Biochemist: The target is a DUF6314 domain-containing protein from Rhodobacterales: MAHTVTLDDFTGVWTLERTIQHADGTGACFTGRAVWRPDPNGLAYHETGEMVLAEGARFLAERRYLWSADLSVWFDDGRFFHNVPPHGGTTAHWCDPDQYDGQYDFADWPAFRVTWRVRGPRKDYRMETLYRRADDFADAAARALG

The starting design is a 75-residue minibinder: MAEVSLDPRRGLIHAYMPDDPEPYRITHRIEIKSPGLPTAEEIRAALEDVQALVNLIEGDFTDEDLERTLAELLQ

A model of the two together, with the target as the first chain:
């Protein structure tokens, strides 16, 4: 049974782990935090963390989106990105000439997975992200110390 | 096209991909072997790392783009 989400289910601090695998054998891993914080237009999404390329180069990296009450997701310049399916499932974004095919999996809520498959003339990669609530980890750690 | 800038006193290189659905802002440390400001060779090495990341995401940061960017950063 797929979990049904609303925007407020995302509010707060989450950890994320992401892998990026390109068809040419290149890739990266990203480990970080994502915060969905209250915003006049919904929730402001901000992820920060460390990106590590397969060959070892390391970067601090961040990105931002706006999530609206109808589960639409927007870039910080106001362009539309995609809709989050409330029961999980597929979504997509066309950014000519590239096709972004996404999938949301809420079956293990509050942990959830997002996958993107990206194909275009110069792009051929898969991105998989696992989100977990940071509050649950912090609460468990606090209880163990108490 | 990735927007790249340099902070030579902190030894950092920054890049931003504003036109991509994954609008990452990244910071990379320049590996500096001697005290002082980074050399052109050290900046190039860091820019090659940036090129690799930009190509993973956007796929269009050519060697010609790298040479043009390096020349601009060294002005």
């Amino acid at each position: 049974m797929a979990h049904t989400v609303t925007l407020d289910d995302f509010t707060g601090v989450w950890t994320l782990e992401r892998t990026i695998q390109h068809a040419d054998g290149t890739g990266a891993c990203f480990t970080g935090r994502a915060v969905w914080r209250p915003d006049p237009n919904g929730l402001a999404y901000h992820e920060t963390g460390e990106m590590v390329l397969a060959e070892g180069a390391r970067f601090l990296a961040e990105r931002r989106y706006l999530w609206s009450a109808d589960l639409s997701v927007w870039f910080d310049d106001g362009r539309f990105f995609h809709n989050v399916p409330p029961h999980g499932g597929t979504t997509a974004h066309w950014c000519d000439p590239d096709q972004y095919d996404g999938q949301y999996d809420f079956a293990d809520w509050p942990a959830f997975r997002v996958t993107w498959r990206v194909r275009g003339p110069r792009k051929d990669y898969r991105m998989e992200t696992l989100y977990r609530r940071a509050d649950d980890f912090a609460d468990a750690a606090a209880r163990a110390l108490g | 096209m990735a927007e790249v800038s340099l902070d030579p006193r902190r030894g950092l290189i920054h890049a931003y991909m504003p036109d991509d659905p994954e609008p990452y802002r990244i910071t990379h440390r320049i590996e500096i072997k001697s005290p002082g400001l980074p050399t052109a060779e050290e900046i190039r090495a860091a820019l090659e790392d940036v090129q690799a990341l930009v190509n993973l995401i956007e796929g269009d940061f050519t060697d010609e783009d790298l040479e043009r960017t390096l020349a601009e950063l060294l002005q």

Where do they meet?

Structural biologist: The binder's third strand pairs with target Leu60 and Glu62 through backbone hydrogen bonds. The loop before it reaches into an aromatic pocket, and the binder's first helix lies across the target's strands. All structures and binding effects here come from computation, not experiment.

Biochemist: Does the binder mutation Ile26Glu give the target a stronger partner?

Structural biologist: No, a far weaker one is predicted. Ile26, on the pairing strand, rests against target Phe59 and Ala61. With glutamate, no reliable binding mode emerges, probably because burying a charge on that nonpolar patch is costly.

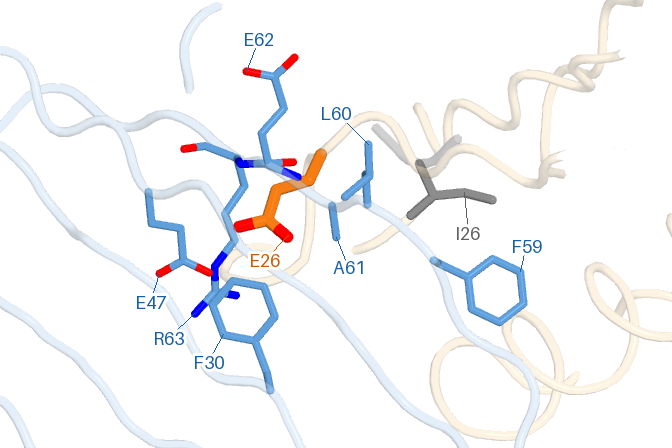
Ile26Glu overlaid on the earlier pose, with the old side chain gray, the new one orange, and target residues including Phe59 and Ala61 blue. Dashes in these pictures mark polar contacts in a single prediction; the text goes by what most predictions agree on, which may be fewer bonds.

Biochemist: Does His28Phe compromise recognition?

Structural biologist: Yes, severely, in the model. On the same strand, His28 touches target Phe59 and hydrogen-bonds to the backbone of target Arg58. Phenylalanine keeps a ring but cannot make that bond, which may be why the binder's placement becomes uncertain.

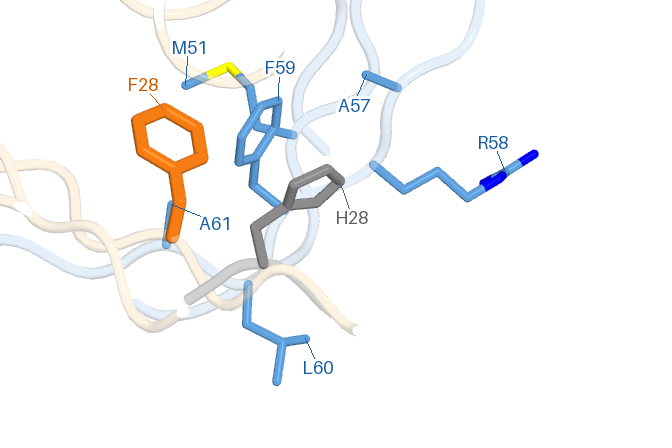
His28Phe overlaid on the earlier pose, beside target Arg58 and Phe59.

Biochemist: Is Leu56Ser favourable or unfavourable?

Structural biologist: Strongly unfavourable, by prediction. From the helix, Leu56 nestles against target Ile20, His22, Thr26 and Gly27. Serine trades that packing for a backbone hydrogen bond with His22, while binder Asp60 gains a salt bridge to target Arg122. These polar gains apparently cannot replace the nonpolar contact.

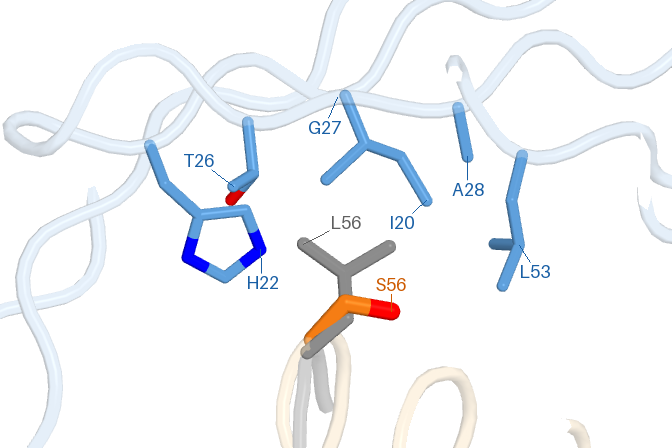
Leu56Ser with target Ile20, His22, Thr26 and Gly27.

Biochemist: Is Pro21Arg better, worse or a tie?

Structural biologist: Far worse, as computed. Pro21, in the loop, occupies the pocket of target Phe75, Phe81, His93, Cys95 and Tyr100, with a backbone hydrogen bond to target Tyr65. The arginine design finds no convincing pose, suggesting that a long, charged side chain suits this pocket poorly.

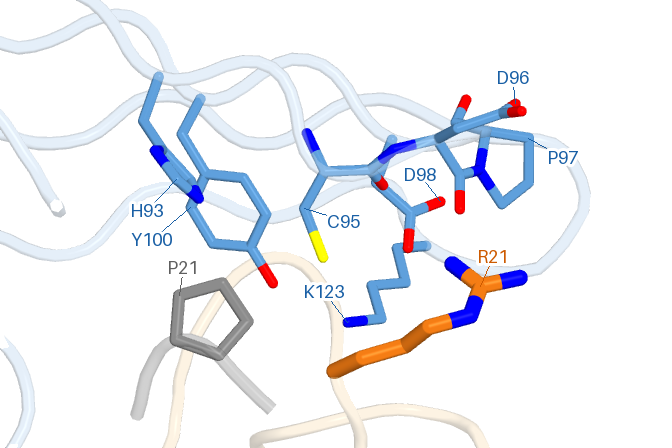
Pro21Arg overlaid on the earlier pose, near target His93, Cys95 and Tyr100.

Biochemist: Is His28Val bad news?

Structural biologist: Yes, predicted binding suffers greatly. Valine still touches target Phe59, and binder Asp20 gains a hydrogen bond to target Tyr100, but the bond to target Arg58 is gone. Packing alone seems insufficient here.

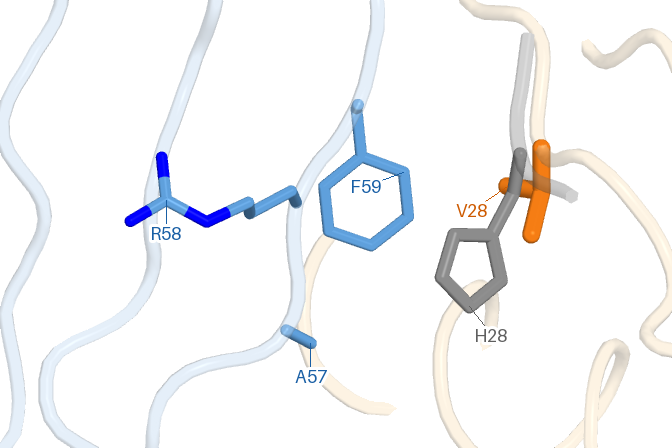
His28Val with target Ala57, Arg58 and Phe59.

Biochemist: What should we expect from Ile57Pro?

Structural biologist: Binding is expected to be greatly impaired. Ile57 only grazes target Ile20, Lys123 and Tyr125, yet proline leaves the complex poorly defined. Lacking a backbone amide hydrogen, it may distort the helix that carries binder Leu56.

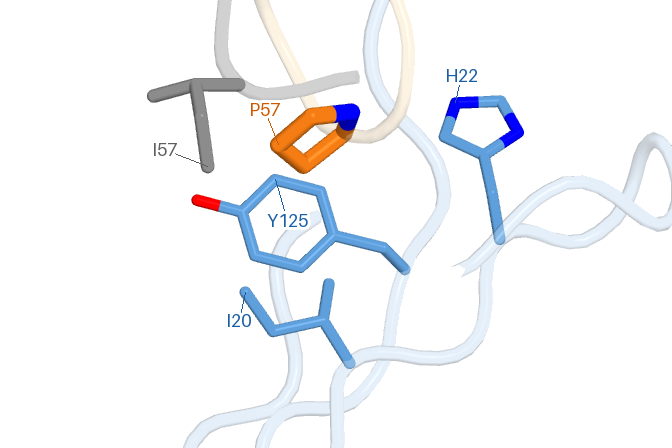
Ile57Pro overlaid on the earlier pose, near target Ile20, His22 and Tyr125.

Biochemist: Would Leu56Tyr make a stronger partner?

Structural biologist: No, a much weaker one in the model. Tyrosine keeps leucine's contacts, reaches target Ala28 and hydrogen-bonds to the backbone of target Ile20, while binder Pro23 loses contact with target Tyr65. The larger ring may shift the binder, but the contacts do not explain so large a drop.

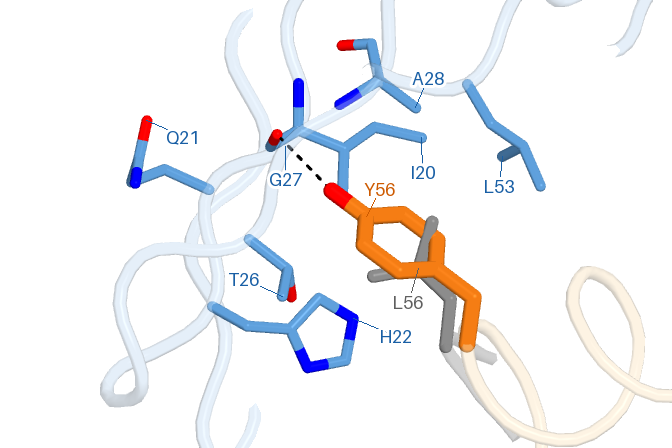
Leu56Tyr with target Ile20, His22, Thr26, Gly27 and Ala28.

Biochemist: Does Leu53Arg in the binder harm recognition?

Structural biologist: Yes, predicted recognition is badly compromised. This helix leucine meets target Met51, Phe59 and the target's own Leu53. With arginine there is no dependable docking, plausibly because that greasy cluster offers its charge no partner.

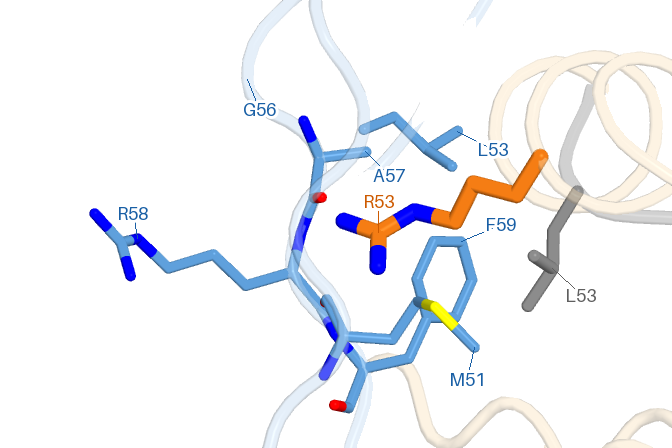
Leu53Arg overlaid on the earlier pose, facing target Met51, Leu53 and Phe59.

Biochemist: Is Ile57Arg favourable?

Structural biologist: It is computed to be highly unfavourable. Isoleucine's light contacts give way to an unsettled pose. Since arginine is comfortable in helices, helix breaking cannot explain both mutations here; the position may need a nonpolar side chain that also supports the helix.

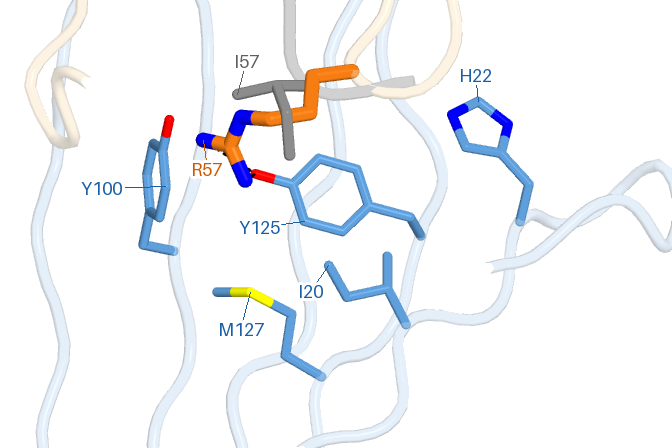
Ile57Arg with target Ile20, His22, Tyr125 and Met127.

Biochemist: How would you tag Pro21Ile: better, worse or tie?

Structural biologist: A predicted tie, so proline stays. Isoleucine keeps the backbone bond to target Tyr65 and most pocket contacts, exchanging target Cys95 for Trp116. Elsewhere, binder Ile57 settles against target Ile20, and binder Leu53 loses target Met51. The pocket seems to accept another moderately sized nonpolar residue.

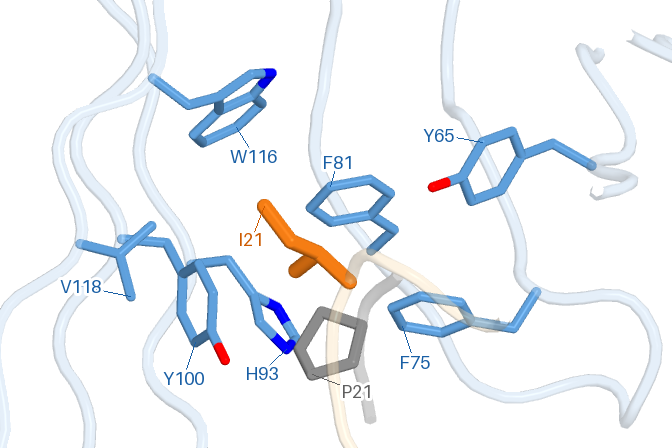
Pro21Ile among target Tyr65, Phe75, Phe81, Tyr100 and Trp116.

Biochemist: Does Leu56Asn spell trouble?

Structural biologist: Yes, modelled binding falls sharply. Asparagine leaves leucine's patch and touches target Leu53 instead, while binder Asp60 meets target Arg122. Together with serine and tyrosine, this suggests that both leucine's size and its nonpolar character matter.

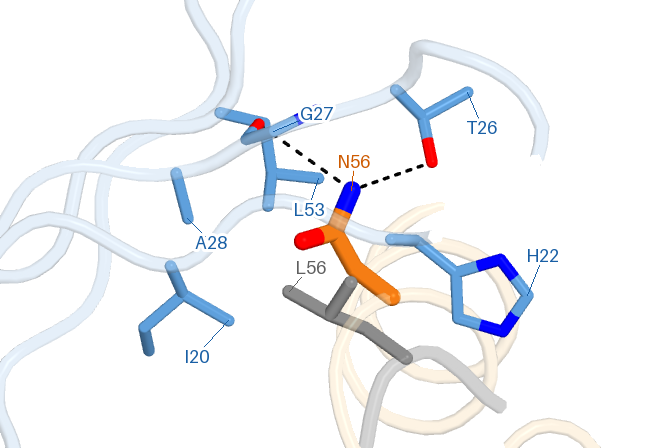
Leu56Asn with target Ile20, His22 and Leu53.

Biochemist: What is the expected outcome of Tyr24Gly?

Structural biologist: Binding is predicted to be heavily impaired. Tyr24, in the loop, hydrogen-bonds to target Arg18 and lies against target Met51, Ala61 and Arg63. Glycine removes that side chain and may loosen the loop, and the model no longer places the binder with confidence.

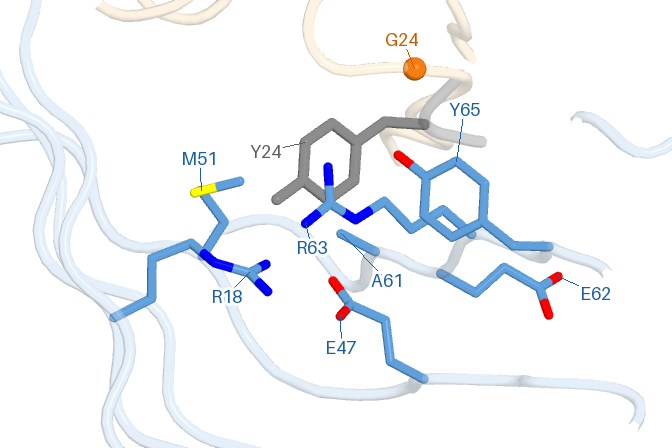
Tyr24Gly overlaid on the earlier pose, near target Arg18, Met51, Ala61 and Arg63.

Biochemist: Does the target get a stronger partner with Gly59Tyr?

Structural biologist: No, a far weaker one is expected. Gly59, in a loop after the helix, just brushes target Arg122, and tyrosine makes no consistent target contact. The contacts leave this unexplained, though the loop may need backbone angles that favour glycine.

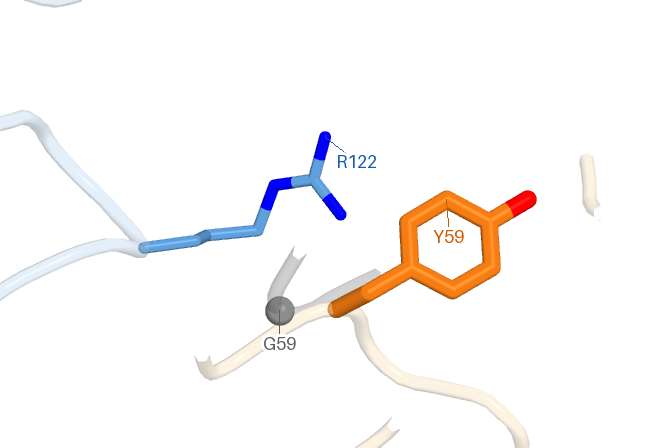
Gly59Tyr with target Arg122.

Biochemist: Is recognition compromised by His28Leu?

Structural biologist: Yes, the predicted loss is large. Histidine's hold on target Arg58 and Phe59 is replaced by no trustworthy arrangement. Like phenylalanine and valine, leucine has no side-chain hydrogen-bond donor, a likely common cause.

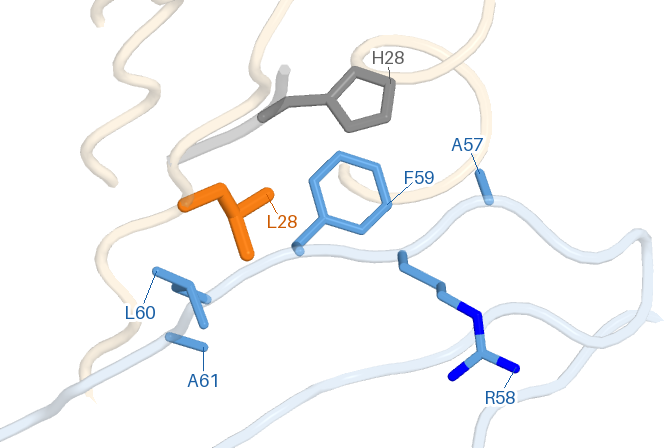
His28Leu overlaid on the earlier pose, beside target Arg58 and Phe59.

Biochemist: Is Pro18Lys favourable or unfavourable?

Structural biologist: Favourable, by prediction, and it replaces the starting sequence as the working design. Proline and lysine both merely skim target Arg79 from this loop position, so direct contacts do not explain the gain. Removing proline might let the loop sit more comfortably.

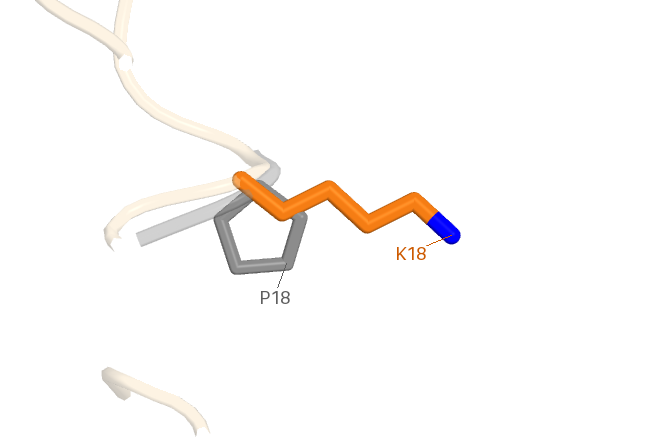
Pro18Lys, with no target residue close enough to be drawn.

Biochemist: On that working design, is His28Lys better, worse or a tie?

Structural biologist: Better, as computed, so it is kept. Lysine preserves the hydrogen bond to target Arg58's backbone and the packing against target Phe59. Binder Glu22 gains a hydrogen bond to target Tyr65 and binder Asp49 reaches Phe59, while binder Gly59 loses a backbone bond to target Arg122. Lysine, like histidine, combines a packing surface with a donor, which may separate both from the nonpolar replacements.

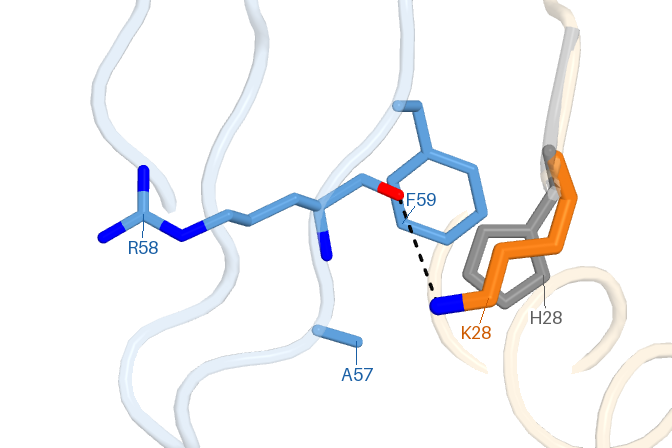
His28Lys with target Ala57, Arg58 and Phe59.

Biochemist: Which design comes out best overall?

Structural biologist: Pro18Lys/His28Lys, which has a confidently modelled interface and is predicted to bind far better than the start: MAEVSLDPRRGLIHAYMKDDPEPYRITKRIEIKSPGLPTAEEIRAALEDVQALVNLIEGDFTDEDLERTLAELLQ

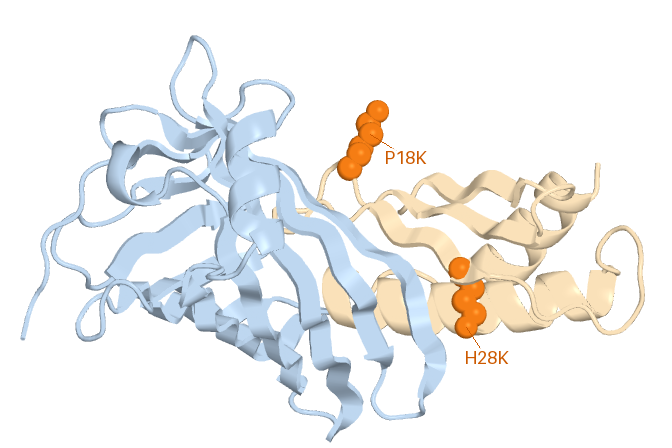
The final complex, with the target pale blue, the binder pale orange and the Pro18Lys/His28Lys side chains as orange spheres.

Biochemist: So what does this target want from a binder?

Structural biologist: The predictions favour a paired strand flanked by well-fitted nonpolar contacts. On the binder's strand, that means isoleucine at 26 and a side chain at 28 that both packs and donates a hydrogen bond, with lysine the best tried. In the loop, they favour proline or isoleucine at 21 for the aromatic pocket, tyrosine at 24, and lysine over proline at 18. On the helix, leucines at 53 and 56 cover the target's nonpolar patches.

They argue against charge at binder positions 21, 26 and 53, purely nonpolar residues at 28, and small polar or bulky aromatic ones at 56. They also favour keeping binder Ile57 and Gly59: a residue that hardly meets the target is not necessarily free to change.